The target is an antitoxin from Bacteroidota, and the sequence shown may be only one of its domains. The starting binder is an antibody Fv, with heavy chain HC and light chain LC, each numbered sequentially from its first residue.

Target: MDYKKNTSNFAVVNEAINSYVTNLNTASIFNFNKENNSFSDFFDNKMLVIQVIKKGLPYKIFNAIKKIIPFTEDEWANYLNISKKSLQRYSNDKNHLFKPIHTEKIIELAEVTNFGKDVFDSTEQFYLWLNTPLFVFNNLKPSELLQDSYGKELVMEELNRIEHGIFG

Starting binder: VH: EVQLVESGGGLVQPGGSLRLSCAASGFTLSGKAMHWVRQAPGKGLEWVASIFISPSLAYYADSVKGRFTISADTSKNTAYLQMNSLRAEDTAVYYCARFIFDDDDDEDNRDYWGQGTLVTVSS VL: DIQMTQSPSSLSASVGDRVTITCRASQSILERFAWYQQKPGKAPKLLIYSATSLESGVPSRFSGSRSGTDFTLTISSLQPEDFATYYCQQQYSLPFTFGQGTKVEIK

Backbone model:
């Protein structure tokens, strides 16, 4: 069986996001394409992203995001600066909402990894790139830079350069 | 059936050049990483170079940077290792390989190694 | 570069013995780790990927485990075909690095 970029693995995330967004009081204020919403369309709607951060992300949507983004449970816990036990406890609370600071980090990581998976044809190359010290980052790994928002900006700029064939 | 077949090894004097080929069958190189790993006689395994196809990015061990060039020709389903300015310490069996990546559902996401091709650098 | 320190460098064992080989990474590599078996004149053969996952076709007497940066290959009951050299490899970052190898010899 051949796996494709537009496989059903994104359909679960898109449906979860669309359901959540449809239930927000502010959904009618923002231009969000419900019928063909991709994960990328969500990130392009910055006002919607801000509202989601303020309301807090439900665990079930985080769980759907985890299924399409190649971070391990250990990596997620480390980026969110919470214990693995806390993250496991949240998985048992179907009404859990992440605080704004954690929601923002989840969305940041999802945005970077979603774009990186578009830039690199293979998840293998992208994941390896994330963890390889690079000269452009003064021998820091892209994954180390993702700990904060300024580092995230640097990683996104380099991914954009790679996508457009500009090196250096 | 997936196969990787190396060729192009042989005896060469120091300072000489060789071009190794890794012909792939049973899968396409498009979108797939290929690696070269070498093993000096009686020694362990040493990664040499990797090529990723989309985007096309190449990576090298420090010991071969500036001397070796990895490339791929997707129309021939073949990866290459151009080895220039060869030294005695480059003497090894050279394997081409693919490594399994657990987070990839692709059917051809398996670990494959060629049989190896011997490169001997000696006066 | 991530150093992979493999121990022991060689061991002698009898058929039926339990054999344990360890590998330590110089920094965190999560589960991006593999065990290979190599027989003379042959290419390496994958045994364990992602630290604990058994490759298809590999006998169940082989198992892998991880504790932080310490990785262990266990052969529960050594068979005659298991006399070989074993290598660990990290697949977390470039350059990929291998342990120096463990030669398992018949006693």
């Amino acid at each position: 069986m051949d796996y494709k970029k537009n496989t059903s693995n994104f359909a679960v995330v898109n449906e979860a996001i669309n359901s959540y967004v449809t239930n927000l009081n502010t959904a009618s204020i923002f231009n969000f394409n419900k019928e063909n919403n991709s994960f990328s369309d969500f990130f392009d709607n910055k006002m919607l992203v801000i509202q989601v951060i303020k309301k807090g992300l439900p665990y079930k949507i985080f769980n759907a995001i985890k299924k399409i983004i190649p971070f391990t449970e250990d990596e997620w816990a480390n980026y969110l600066n919470i214990s693995k036990k806390s993250l496991q406890r949240y998985s048992n609370d179907k009404n859990h909402l992440f605080k704004p600071i954690h929601t923002e980090k989840i969305i940041e990581l999802a945005e970077v990894t979603n774009f990186g998976k578009d830039v690199f044809d293979s998840t293998e190359q992208f994941y390896l790139w994330l963890n390889t010290p690079l000269f452009v980052f003064n021998n820091l790994k892209p994954s180390e830079l993702l700990q904060d928002s300024y580092g995230k900006e640097l990683v996104m700029e380099e991914l954009n350069r790679i996508e457009h064939g500009i090196f250096g | 059936e997936v196969q990787l077949v190396e060729s192009g090894g042989g005896l060469v004097q120091p300072g000489g050049s060789l071009r190794l080929s890794c012909a792939a069958s049973g899968f396409t190189l498009s979108g797939k990483a290929m690696h070269w790993v070498r093993q000096a006689p009686g020694k362990g395994l040493e990664w040499v170079a990797s090529i990723f196809i989309s985007p096309s990015l190449a990576y090298y061990a420090d010991s071969v940077k500036g001397r070796f060039t990895i490339s791929a020709d997707t129309s021939k389903n073949t990866a290459y290792l151009q080895m220039n300015s060869l030294r005695a310490e480059d003497t090894a069996v050279y394997y081409c390989a693919r490594f399994i990546f657990d987070d990839d559902d692709d059917e051809d996401n398996r670990d494959y190694w060629g049989q190896g091709t011997l490169v001997t650098v000696s006066s | 570069d991530i150093q992979m320190t493999q121990s022991p460098s060689s061991l002698s064992a009898s058929v039926g013995d339990r054999v344990t080989i360890t590998c330590r990474a110089s920094q965190s590599i999560l589960e991006r780790f593999a065990w290979y078996q190599q027989k003379p004149g042959k290419a390496p053969k994958l045994l364990i990927y992602s630290a604990t996952s058994l490759e298809s076709g590999v006998p169940s007497r082989f198992s892998g485990s991880r504790s932080g940066t310490d990785f262990t290959l266990t052969i529960s009951s050594l068979q005659p075909e298991d006399f070989a050299t074993y290598y660990c490899q990290q697949q977390y970052s470039l350059p990929f690095t291998f342990g120096q190898g463990t030669k398992v010899e018949i006693k």

Every structure and binding effect described here is computed, not measured; plausible as they may be, they remain predictions.

Would HC A33L in CDR-H1, together with LC E31S in CDR-L1, hurt how this binder sticks to the target?

Prediction: No, the pair should help, so both substitutions join the baseline. A33 only grazes the target's E124, while L33 lies against Q125. Neither E31 nor S31 has a steady contact. The larger side chain at HC 33 probably fills space that alanine leaves open, though this step can't separate the two substitutions.

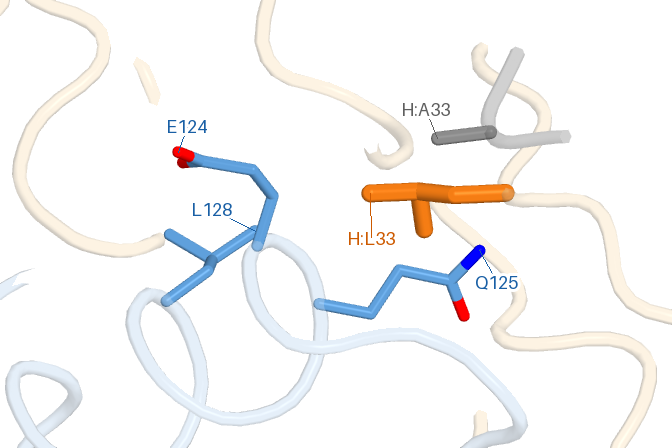
HC A33L near the target's E124, Q125 and L128, with the old side chain in gray, the new one in orange and the target in blue. These views use one predicted model apiece and draw its polar contacts as dashes; the text follows the consensus of the predictions, so the two can differ.

Suppose someone swapped in HC F101L, in CDR-H3. Would that be an upgrade for binding?

Prediction: Yes, an upgrade, and L101 enters the baseline. The contacts say little about why. F101 has only a marginal contact with the target's E124, and L101 has equally marginal ones with E124 and L128. Perhaps a smaller greasy side chain simply suits this spot better than a bulky ring.

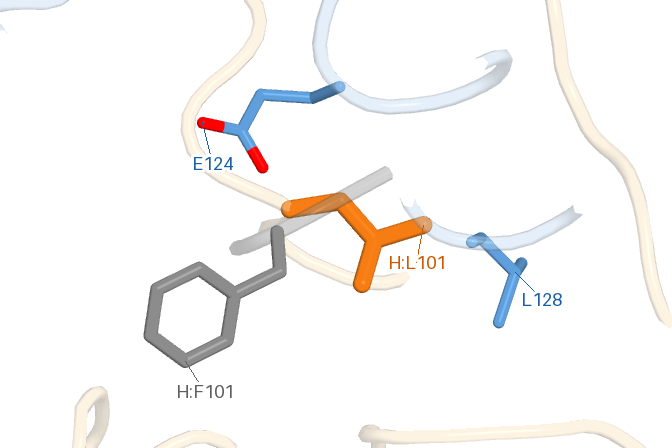
HC F101L beside the target's E124 and L128.

Could you possibly give me your verdict on HC S56G in CDR-H2 plus LC L94F in CDR-L3: a help, a hindrance, or neither for binding the target?

Prediction: A help, and the baseline takes on both. L94 sits against the target's L128 and has a backbone H-bond to T132. F94 keeps both and also packs against T132, as a broad aromatic ring plausibly can. G56 gains only a faint contact with F167. Nearby, HC S54 now bonds to the backbone of V119 and touches F120. The credit can't be divided between the two substitutions.

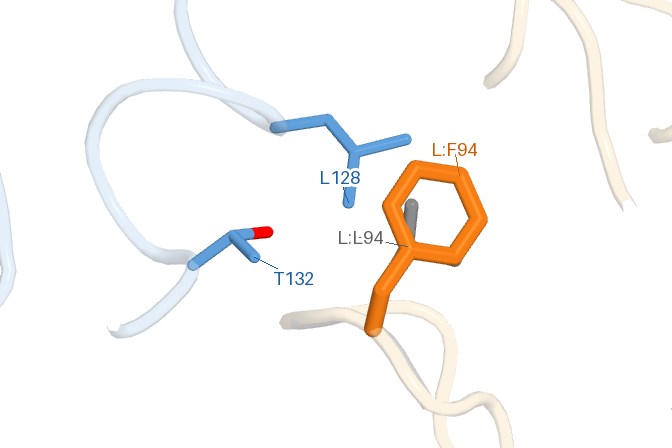
LC L94F against the target's L128 and T132.

True or false: the variant with HC P55Y (CDR-H2) and LC Y92G (CDR-L3) binds the target less tightly than the baseline does.

Prediction: True, it is expected to bind much less tightly, so P55 and Y92 stay. Y55 actually gains contacts, reaching V119 and F167 as well as P55's partners F120 and I162. But Y92 packs on N131 and H-bonds to N131 and K141, and G92 has no side chain to do any of that. That loss may outweigh the gains. The modelled binder also shifts, and neither substitution can be blamed alone.

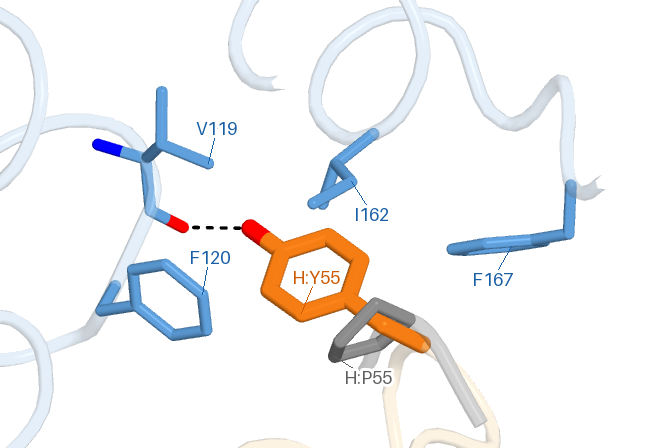
HC P55Y near the target's V119, F120, I162 and F167, with the old binder laid onto the new pose.

Would HC L57F in CDR-H2 hurt how this binder sticks to the target?

Prediction: Yes, it's predicted to hurt badly, and L57 stays. In the baseline, L57 nestles against the target's F120, I162 and F167. With F57, the model can't settle on a trustworthy placement, so there are no new contacts to interpret. The bulkier ring may be too large for this greasy site.

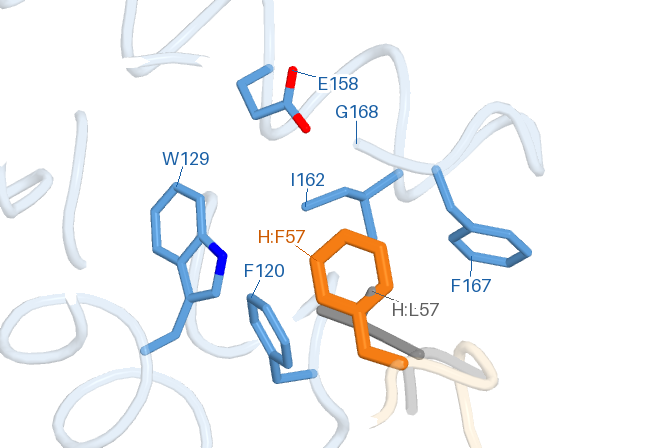
HC L57F with the target's F120, W129, E158, I162, F167 and G168.

Suppose someone swapped in HC Y59W, also in CDR-H2. Would that be an upgrade for binding?

Prediction: No, a steep downgrade, and the baseline keeps Y59. That tyrosine H-bonds to the target's W129 and packs on W129 and L134. The model offers no reliable placement for the W59 variant. Tryptophan is larger and lacks tyrosine's hydroxyl; either difference could matter.

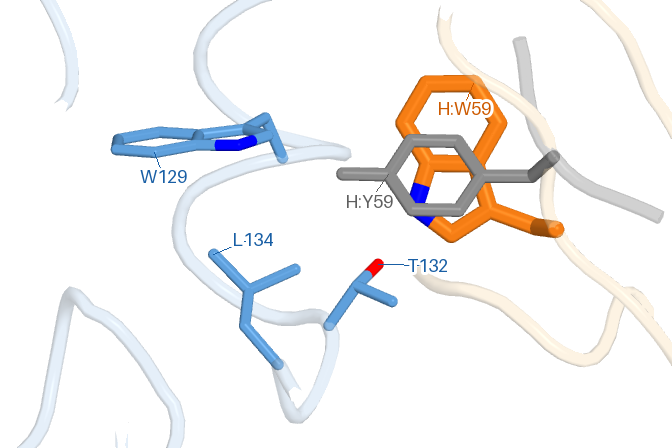
HC Y59W with the target's W129, T132 and L134.

Could you possibly give me your verdict on HC F52Y, in CDR-H2: a help, a hindrance, or neither for binding the target?

Prediction: A hindrance, so F52 remains. F52 packs on the target's F120, Q125 and L128. Y52 keeps the first two and adds H-bonds to the backbone of Q125 and W129, but gives up L128. S54 also loses its contacts with V119 and F120. The added hydroxyl is probably a poor trade in a largely greasy setting.

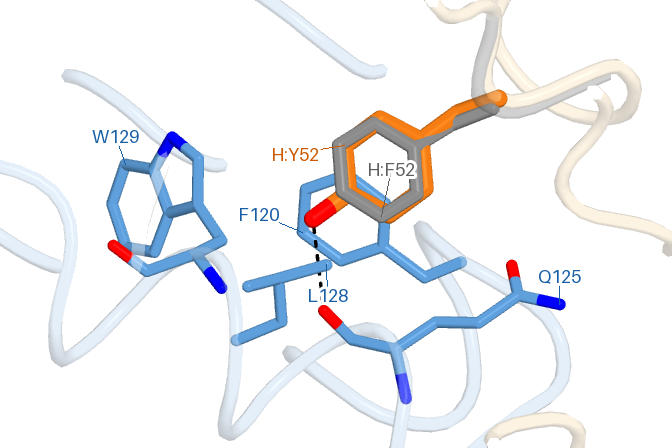
HC F52Y with the target's F120, Q125, L128 and W129.

True or false: the HC P55L variant binds the target less tightly than the baseline does.

Prediction: True, it is modelled as binding less tightly, and P55 stays. L55 rests on the same two target residues as P55, F120 and I162. The differences lie around it: F52 loses L128, and S54 loses V119 and F120. Leucine is more flexible than proline, which may disturb this loop.

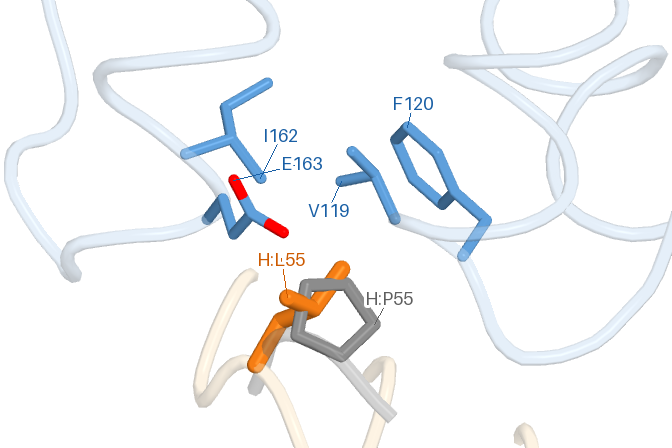
HC P55L with the target's V119, F120, I162 and E163.

Would HC L33A in CDR-H1 hurt how this binder sticks to the target?

Prediction: Yes, it's predicted to hurt a great deal, so L33 stays. L33 packs on the target's Q125; A33 scarcely reaches it. The modelled pose shifts too, and G31 loses its backbone H-bond to Q125. Alanine is probably too small here. This substitution alone shows that the current baseline relies on L33.

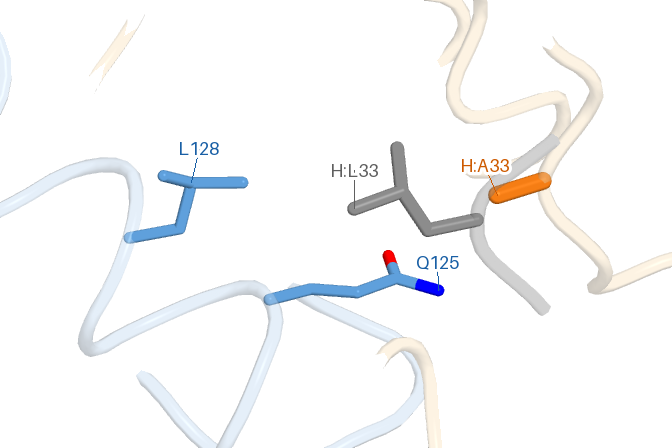
HC L33A with the target's Q125 and L128.

Suppose someone swapped in HC L101D in CDR-H3 and LC Y92E in CDR-L3. Would that be an upgrade for binding?

Prediction: No, a severe downgrade, and the baseline is unchanged. D101 sits close to the target's E124, and two negative charges should repel. E92 keeps only slight contacts with Y127, L128 and N131, losing Y92's H-bonds to N131 and K141. New contacts from HC D103 to Y3 don't rescue the variant. Either substitution could be the main problem.

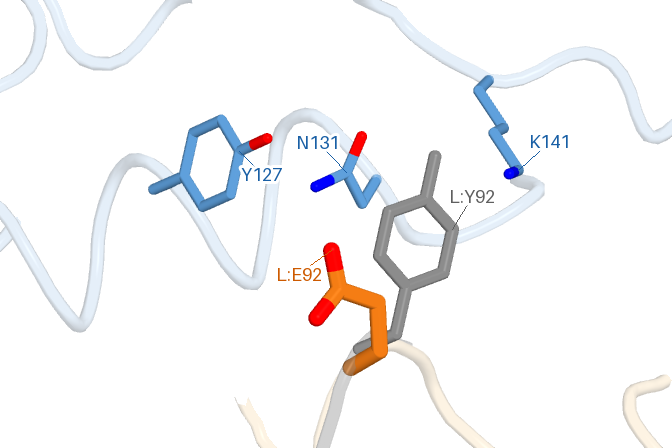
LC Y92E with the target's Y127, N131 and K141.

Could you possibly give me your verdict on HC F52Y with HC L101Y: a help, a hindrance, or neither for binding the target?

Prediction: A hindrance, so F52 and L101 both stay. Y52 again trades L128 for H-bonds to the backbone of Q125 and W129, while S54 again loses V119 and F120. Y101 touches K5 and E124 as lightly as L101 does. The hydroxyl at HC 52 is a likely contributor, but the effect of L101Y remains unclear.

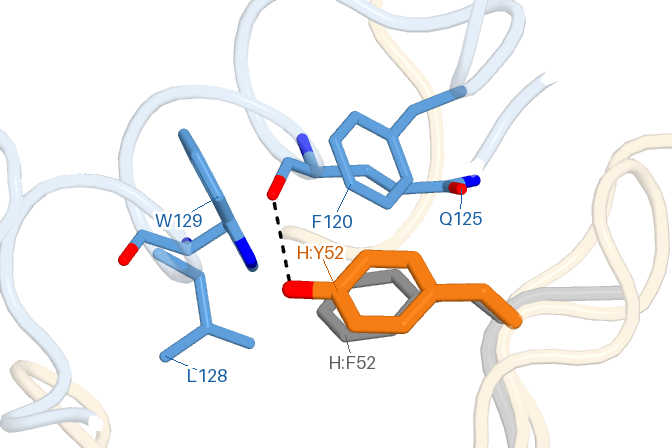
HC F52Y, from the pair with L101Y, near the target's F120, Q125, L128 and W129.

True or false: the HC F52Y/P55Q variant binds the target less tightly than the baseline does.

Prediction: True, weaker binding is expected, and neither substitution is kept. Q55 still packs on F120 and I162, and adds H-bonds to D121 and the backbone of V119. Y52 loses L128 once more, S54 loses V119 and F120, and L57 loses F167. The extra polar bonds apparently don't repay the lost packing.

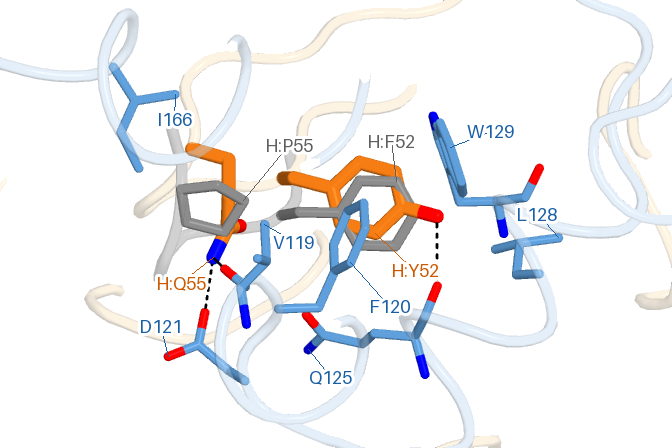
HC F52Y and P55Q with the target's V119, F120, D121, Q125, L128, W129 and I166.

Would HC D102K in CDR-H3 hurt how this binder sticks to the target?

Prediction: No, likely no real effect; the baseline keeps D102. D102 has a backbone H-bond to Q125, whereas K102 packs on E124. Backbone H-bonds from I100 and D103 to K5 disappear. Lysine's positive charge beside E124 may offset those losses.

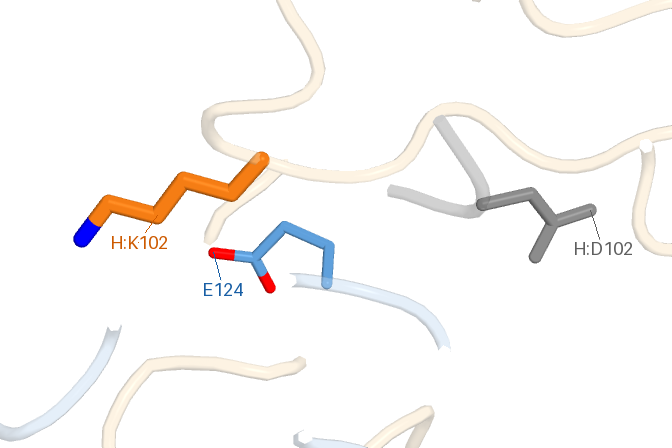
HC D102K beside the target's E124, with the old binder laid onto the new pose.

Suppose someone swapped in LC R32I in CDR-L1 and LC F94D in CDR-L3. Would that be an upgrade for binding?

Prediction: No, a drastic downgrade, and R32 and F94 stay. R32 forms a salt bridge with E124 and packs on Y127; F94 packs on L128 and T132. In the variant the binder lands in a different pose, with I32 on S83 and D94 barely touching Q88. Isoleucine can't replace arginine's charge, nor aspartate phenylalanine's greasy ring, but the two effects can't be separated.

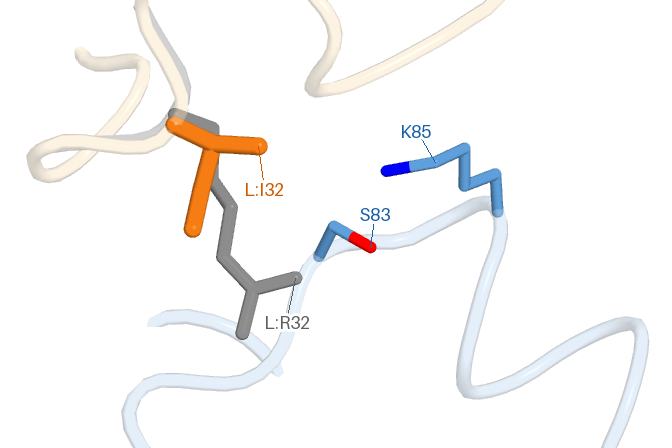
LC R32I with the target's S83 and K85, with the old binder laid onto the new pose.

The overall best is therefore the baseline set at the third step: HC A33L/S56G/F101L with LC E31S/L94F. It is predicted to bind far better than the starting design.

Final binder: VH: EVQLVESGGGLVQPGGSLRLSCAASGFTLSGKLMHWVRQAPGKGLEWVASIFISPGLAYYADSVKGRFTISADTSKNTAYLQMNSLRAEDTAVYYCARFILDDDDDEDNRDYWGQGTLVTVSS VL: DIQMTQSPSSLSASVGDRVTITCRASQSILSRFAWYQQKPGKAPKLLIYSATSLESGVPSRFSGSRSGTDFTLTISSLQPEDFATYYCQQQYSFPFTFGQGTKVEIK

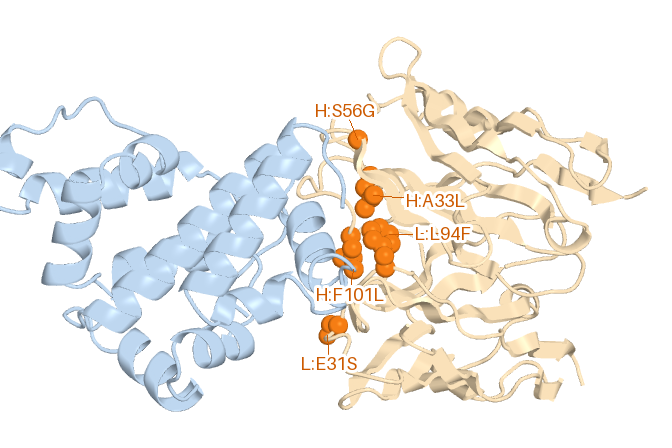
The whole final complex, with the target in pale blue, the binder in pale orange and the side chains that differ from the start as orange spheres.

What does this target want from a binder? The predictions favor a snug, mostly greasy CDR-H2 against F120, L128, I162 and F167. There, HC F52 does better without a hydroxyl, P55 better than leucine, and L57 better than a larger ring. Y59 should stay tyrosine, facing W129 and L134. In CDR-H1, HC 33 needs leucine's bulk rather than alanine.

In CDR-H3, leucine is favored over phenylalanine at HC 101, while HC 102 tolerates aspartate or lysine. An acid at 101, near E124, looks risky, though it was tried only alongside another substitution.

On the light chain, the sensible course is to keep R32 for E124, Y92 for N131 and K141, and an aromatic F94 for L128 and T132. Those lessons are less certain, because every substitution there came in a pair. The separate contributions of LC E31S and HC S56G also remain open. Above all, extra H-bonds are no guarantee of a predicted gain when they cost good packing.